Scientist: The target is NADH-cytochrome b5 reductase from Mucorineae: MAFSPSEFRPFKLHQIERVNHNVSLFRFKLPDDKHVAGLPVTSCVVFRAQITKDGKTEEVIRPYTPTSPEETKGYVDFVIKDYPQGLMSRHIHSMKEGDTIDIKGPFEKWNWEKKPVAEVGMIAGGTGITPMLQLLRRVFDNKSNDMTSKFTLVFGNITEEDILFKKELDELEKKYPANFKVHYILEQPPTGWTGSVGYVTPDLIKKYMPKPNNESSAVFVCGPTPLMEVVSGDKNPDKSQGPLKGFLSNLGYTSDFVYKF

The starting nanobody is: QVQLQESGGGLVQAGGSLRLSCVASGRTSSNDLMVWFRQAPGKERKFVAAIIKGYTAYAESVKGRFTISRDNAKNTVHLQMNSLKPEDTAVYYCHSTLGYDDDSYWGKGTQVTVSS

Co-folded model of the target and the binder:
Amino acid sequence: MAFSPSEFRPFKLHQIERVNHNVSLFRFKLPDDKHVAGLPVTSCVVFRAQITKDGKTEEVIRPYTPTSPEETKGYVDFVIKDYPQGLMSRHIHSMKEGDTIDIKGPFEKWNWEKKPVAEVGMIAGGTGITPMLQLLRRVFDNKSNDMTSKFTLVFGNITEEDILFKKELDELEKKYPANFKVHYILEQPPTGWTGSVGYVTPDLIKKYMPKPNNESSAVFVCGPTPLMEVVSGDKNPDKSQGPLKGFLSNLGYTSDFVYKF
Amino acid sequence: QVQLQESGGGLVQAGGSLRLSCVASGRTSSNDLMVWFRQAPGKERKFVAAIIKGYTAYAESVKGRFTISRDNAKNTVHLQMNSLKPEDTAVYYCHSTLGYDDDSYWGKGTQVTVSS
Repeated sequence: MAFSPSEFRPFKLHQIERVNHNVSLFRFKLPDDKHVAGLPVTSCVVFRAQITKDGKTEEVIRPYTPTSPEETKGYVDFVIKDYPQGLMSRHIHSMKEGDTIDIKGPFEKWNWEKKPVAEVGMIAGGTGITPMLQLLRRVFDNKSNDMTSKFTLVFGNITEEDILFKKELDELEKKYPANFKVHYILEQPPTGWTGSVGYVTPDLIKKYMPKPNNESSAVFVCGPTPLMEVVSGDKNPDKSQGPLKGFLSNLGYTSDFVYKF
Repeated sequence: QVQLQESGGGLVQAGGSLRLSCVASGRTSSNDLMVWFRQAPGKERKFVAAIIKGYTAYAESVKGRFTISRDNAKNTVHLQMNSLKPEDTAVYYCHSTLGYDDDSYWGKGTQVTVSS
């Protein structure tokens, strides 16, 4: 196994590909070109680094969801936004090819094969798309699909150029229109924009998400702290789900049907 | 770019009230999410309240005591703080999420000190 949930192991940064003005794809090499990462879909890993800021060095540990397909051999990819105030994201964006970083995992999140549901709502912002995309790829893979399930993604970004994986998402909707819908929200839309403008609201949740507490439904939420707090409440400090709060709670959802990535 | 200016902080006795204001200028929209955060000395910033198109959300610790409101004509967001407690002492920051991004736009903060 390339990764271990019980110990950190060093991984070598092999390739960096710029995605947009503040997001890059970071490709880490696995020890053997024929190995797959062995990371369950929607699982995450934690990165560890010693980071010096303002003369103080501290150990920083942060979770990341891989963006490469789980069957990918020889490497694993992460799409990471550079946050000016972020310790780990800034450190990763300062790395060069050949540098190493300690990684531990997997840490399992949602297991689709154990809990398939008829209706899935997804609320994502920015790089919060990554666990959503991994699940969508798994479900719409030819290998073991049950195509009766319906997925609706509400995806918020600043500008159209900020929408990660837009081409793939649009193609997925075109290919499976009975099973997948995507609705984009932009704060700064281009001229002629036909999607929503602004931020996620209770109106958009009512329109696009499964009805509250449908027994065969789930709502997934992943994004920056303001989105998490407003839509669902954030996870507890220990990374457990925590109480359901915010717009979803006000609309009558309960924690049994909402999962925070 | 968006510029945010907080005002209305100060020293108040426990049980008292204050009203904070955040004036936004530059590229702004009534569709923006506006958020108040606060930061006590030596602690991380914590969510207080948010407003988008009249929809509101509150941290549990302030629910029932604080009210967020928006005056779109003046591009101003208010935080009415009632029944103040010493644990409400913090620098209060206005934040615009012109972005599904934590680092979009922040004000410089306004100090609130609640004495016993």

Numbering each chain sequentially, how does the nanobody sit?

Colleague: Its CDR3 loop lays Tyr100 against target Gly156, Tyr199 and Leu227, followed by an acidic stretch near target Lys81 and Tyr83. CDR1 and CDR2 meet target Tyr199, Val230 and Phe247. All structures and outcomes here are computed predictions, not measurements.

Scientist: What do Thr97Ala and Tyr100Phe do in CDR3?

Colleague: By the model, this variant is more likely to bind, and becomes the working design. Ala97 settles against target Pro226. Phe100 gives up a hydrogen bond to target Val200's backbone but contacts that residue and Ile185, suggesting a pocket suited to nonpolar rings.

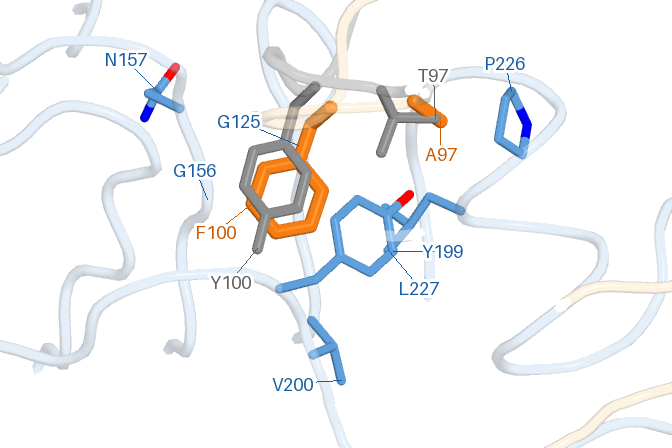
Tyr100Phe and Thr97Ala appear near target Val200 and Pro226, with old side chains gray, new ones orange and target residues blue. These views use one predicted model apiece and draw its polar contacts as dashes; a bond that most other predictions lack is treated as absent in the text.

Scientist: And Leu33Tyr in CDR1, with Asp102Tyr in CDR3?

Colleague: Binding is predicted to be less likely, so neither stays. Tyr33 loses leucine's contact with target Val230, while Tyr102 lies against target Thr225 without aspartate's hydrogen bond to its backbone.

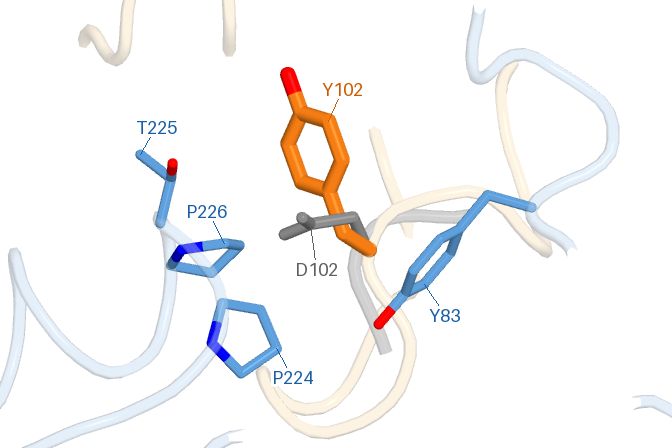
Asp102Tyr is shown beside target Tyr83, Pro224 and Thr225.

Scientist: What about Asn31Asp in CDR1 and Thr56Lys in CDR2?

Colleague: The model makes binding far less likely, and both are dropped. Asn31 only grazes target Gly198, as Thr56 does target Phe247. The variant cannot be placed reliably, so contacts offer no explanation.

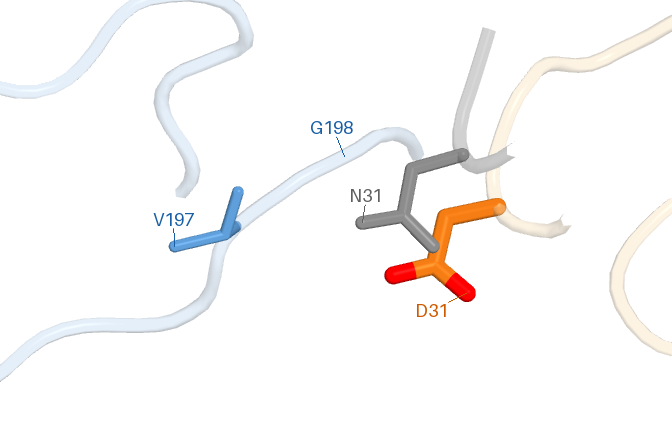
Asn31Asp is shown with target Val197 and Gly198.

Scientist: How do Ala57Leu in CDR2 and Gly99Met in CDR3 fare?

Colleague: Both carry forward, since the variant is more likely to bind, by the model. Leu57 extends alanine's contact with target Val230 to Gly246 and Phe247. Where glycine offers little, Met99 reaches target Tyr199, Val200, Leu227 and Val230, and its backbone hydrogen-bonds to Glu187 and Leu227. Both plausibly bury more hydrophobic surface.

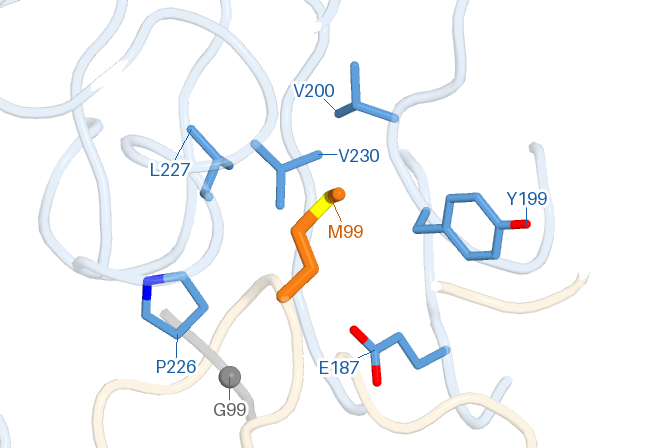
Gly99Met appears among target Tyr199, Leu227 and Val230, with the old binder overlaid on the new pose.

Scientist: What follows from Leu57Val and Asp102Arg?

Colleague: A variant less likely to bind, by the model, so it is set aside. The shorter Val57 misses target Val230. Arg102 reverses the charge and loses target Pro224 and the hydrogen bonds to Thr225.

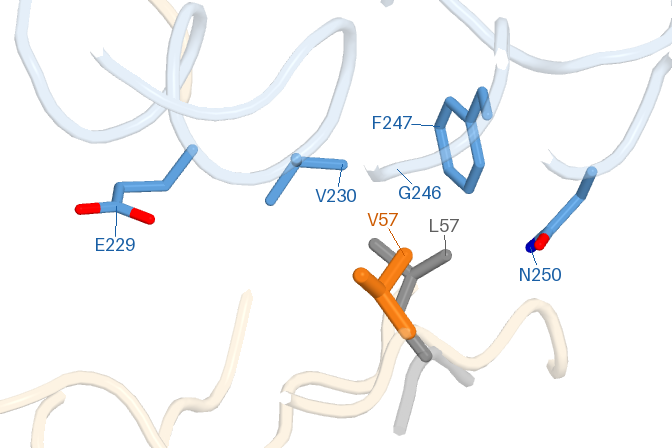
Leu57Val is shown near target Val230, Gly246 and Phe247.

Scientist: And Leu33Val with Asp102Glu?

Colleague: The model rates binding more likely, and both join the working design. Val33 retains target Pro226 and Val230. The longer Glu102 trades bonds to target Thr225 for a salt bridge with Lys81 and a hydrogen bond to Thr127's backbone, so extra reach may help.

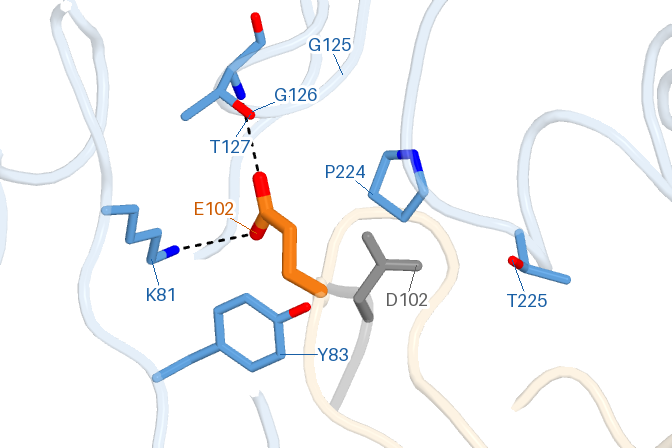
Asp102Glu appears among target Lys81, Thr127 and Thr225.

Scientist: What happens with Ile52Ala in CDR2, plus Ala97Ile?

Colleague: Predicted binding becomes far less likely, and neither is kept. Ala52 loses target Tyr199, while Ile97 leaves target Pro226 for Tyr199 and Val230. The nanobody shifts and its Val33 loses contact, perhaps because branched isoleucine crowds the interface.

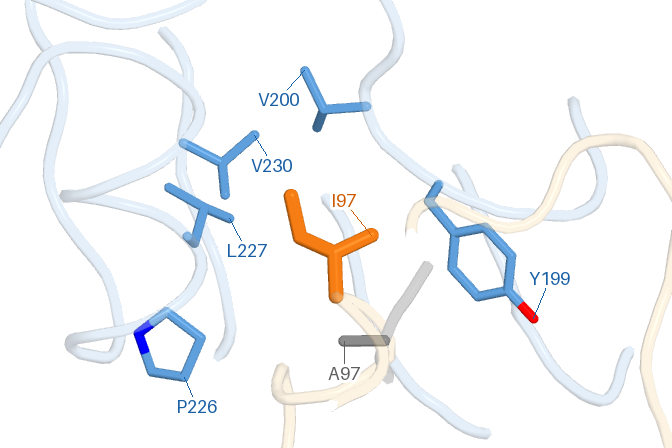
Ala97Ile appears near target Tyr199, Pro226 and Val230, with the old binder overlaid on the new pose.

Scientist: How about Leu57Arg and Phe100Leu?

Colleague: This variant is far less likely to bind, by the model, and is discarded. No dependable structure emerges. Putting charge by target Val230 and Phe247 could hurt, as could removing the ring beside target Gly156 and Leu227.

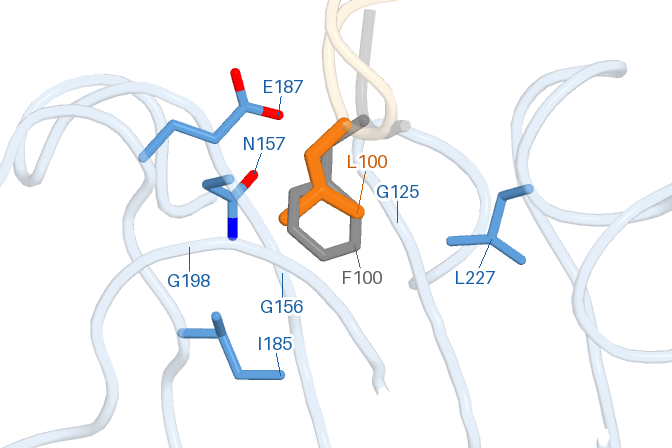
Phe100Leu is shown with target Gly156, Ile185 and Leu227.

Scientist: And Phe100Tyr with its neighbour Asp101Lys?

Colleague: Binding is far less likely in the prediction, so the working design stands. Tyr100 regains the bond to target Val200 but loses Ile185. Lys101 touches target Ile158 just as aspartate does, while binder Val33 loses target Pro226. The charge reversal may contribute, but its effect cannot be separated from the hydroxyl's.

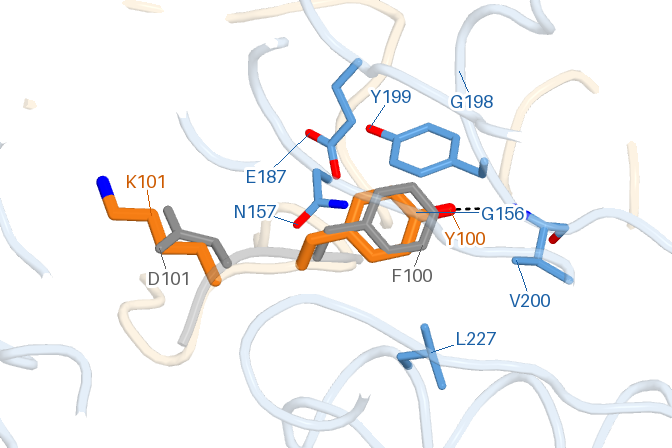
Phe100Tyr and Asp101Lys appear with target Glu187, Tyr199 and Val200.

Scientist: What do Lys53Gly in CDR2 and Ser104Gly in CDR3 give?

Colleague: A variant the model finds more likely to bind, so both are kept. Gly53 largely relinquishes target Tyr199, and Gly104 loses a faint contact with target Gln85. Elsewhere, binder Met99 regains a backbone bond to target Leu227, and binder Glu102 switches from target Thr127 to Thr225. Glycine's flexibility may let the loops settle.

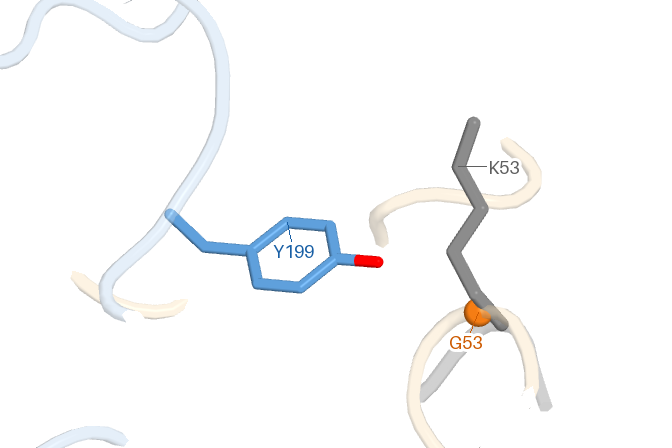
Lys53Gly is shown beside target Tyr199.

Scientist: What about Gly53Ser, with Asp103Thr in CDR3?

Colleague: By the model, binding is less likely, and neither carries forward. Ser53 restores contact with target Tyr199, while Thr103, like aspartate, only brushes target Tyr83. Binder Tyr55 loses target Thr201, but these small changes give no clear explanation.

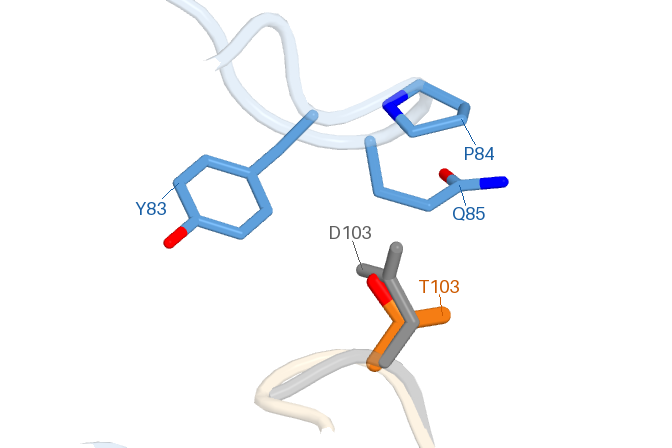
Asp103Thr appears near target Tyr83, Pro84 and Gln85.

Scientist: And Ala97Met with Glu102Ser?

Colleague: The pair makes predicted binding less likely and is dropped. Met97 meets only target Pro226, as alanine does. Ser102 keeps target Tyr83 but loses Pro224 and the Thr225 hydrogen bonds, probably lacking the acid's reach and charge.

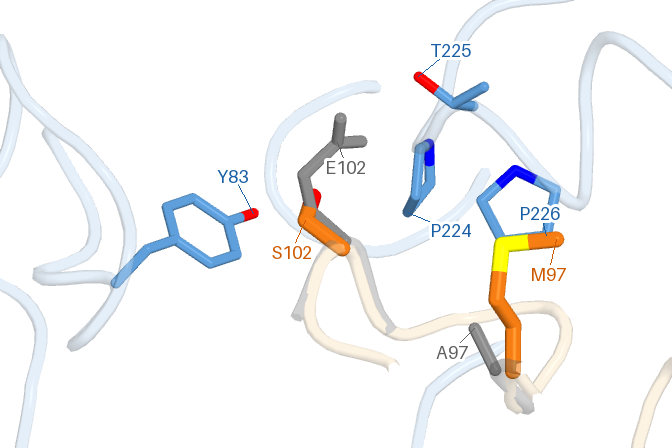
Glu102Ser and Ala97Met are shown with target Tyr83, Thr225 and Pro226.

Scientist: How do Ala97Tyr and the adjacent Leu98Ile fare?

Colleague: The variant is less likely to bind, by the model, so neither stays. Tyr97 adds a hydrogen bond to target Glu229, but Ile98 loses target Ile158, and binder Met99 and Phe100 lose their contacts with target Glu187. The new bond apparently cannot offset the disturbance.

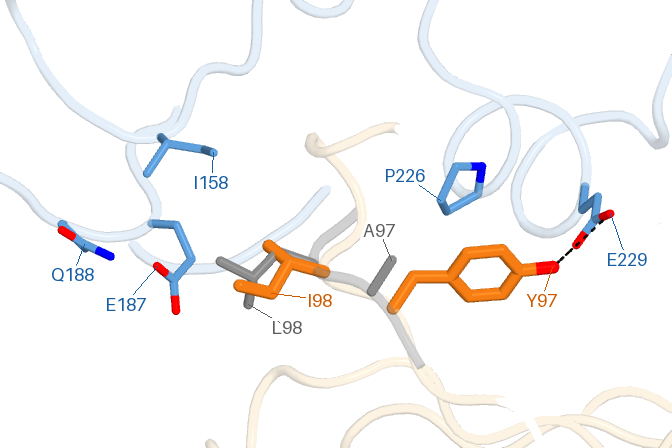
Leu98Ile and Ala97Tyr appear near target Ile158, Glu187 and Glu229.

Scientist: What comes of Leu57Pro and Gly104Pro?

Colleague: The model judges binding far less likely, and both are discarded. Pro57 abandons target Val230, Gly246 and Phe247, while position 104 still has no lasting contact. Binder Asn31 and Val33 also lose contacts, suggesting that proline's rigid backbone distorts the fit.

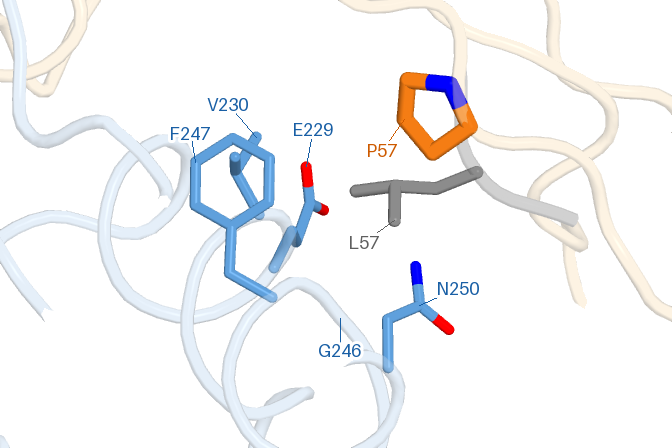
Leu57Pro is shown with target Val230, Gly246 and Phe247.

Scientist: And Met99Trp with Asp103Ser?

Colleague: That variant is far less likely to bind, by the model, and is not kept. Trp99 reaches target Phe247 but loses Val200 and Leu227, including the backbone bond to Leu227. Position 103 remains peripheral. The bulky ring probably cannot fit where flexible methionine does.

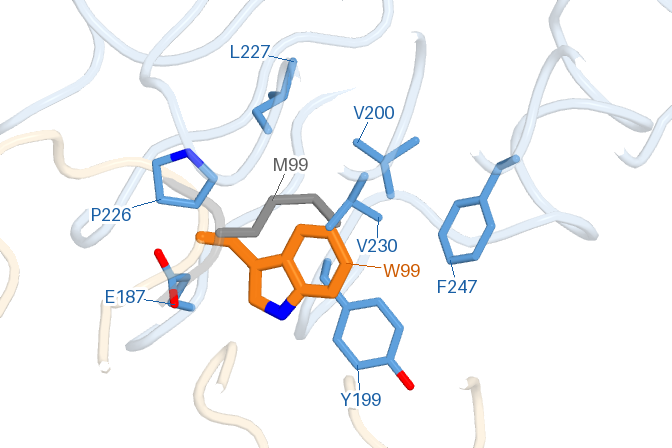
Met99Trp appears among target Val200, Leu227 and Phe247.

Scientist: What about Asn31Thr and Leu98Lys?

Colleague: Predicted binding is about as likely as before, so the working design is unchanged. Thr31 adds a hydrogen bond and Lys98 a salt bridge to target Glu187, but binder Met99 and Phe100 lose contact with that residue. The gains and losses may cancel.

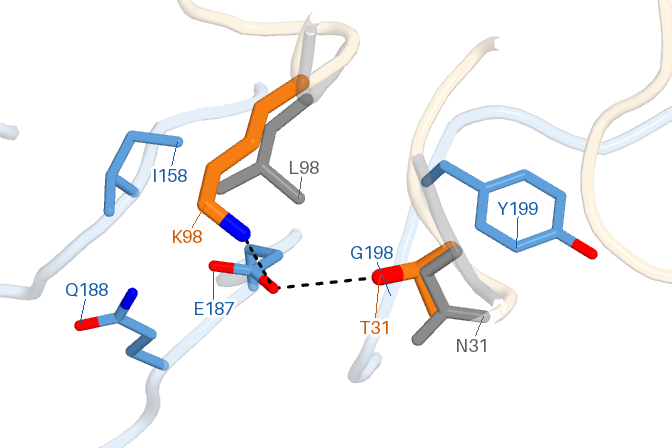
Leu98Lys and Asn31Thr are shown near target Ile158, Glu187 and Tyr199.

Scientist: Which design comes out best overall?

Colleague: The one carrying Leu33Val, Lys53Gly, Ala57Leu, Thr97Ala, Gly99Met, Tyr100Phe, Asp102Glu and Ser104Gly. By the model, it is far more likely to bind than the start, with a confidently predicted interface.

Its sequence is: QVQLQESGGGLVQAGGSLRLSCVASGRTSSNDVMVWFRQAPGKERKFVAAIIGGYTLYAESVKGRFTISRDNAKNTVHLQMNSLKPEDTAVYYCHSALMFDEDGYWGKGTQVTVSS

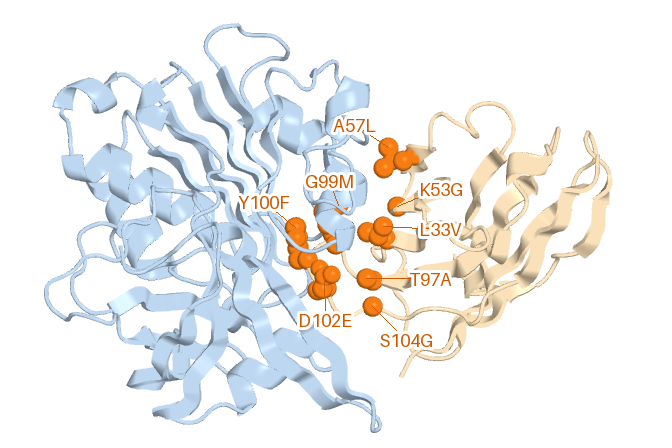
The whole final complex shows the target pale blue, the binder pale orange and side chains differing from the start as orange spheres.

Scientist: So what does this target want from a binder?

Colleague: Because the edits come in pairs, preferences at single positions are inferences. The predictions favor nonpolar side chains over target Tyr199, Leu227, Val230 and Phe247: flexible Met99, aromatic Phe100 and the reach of Leu57, supported by binder Val33, Ile52 and Tyr55. They also favor small Ala97 against target Pro226, an acid at binder position 102 near target Thr225, and glycines at 53 and 104.

They argue against bulk at binder position 97, tryptophan at 99, shortening, charging or stiffening 57, and positive charge at 101 or 102. An added hydrogen bond or salt bridge brings no predicted gain here when neighbouring CDR3 contacts are lost in exchange.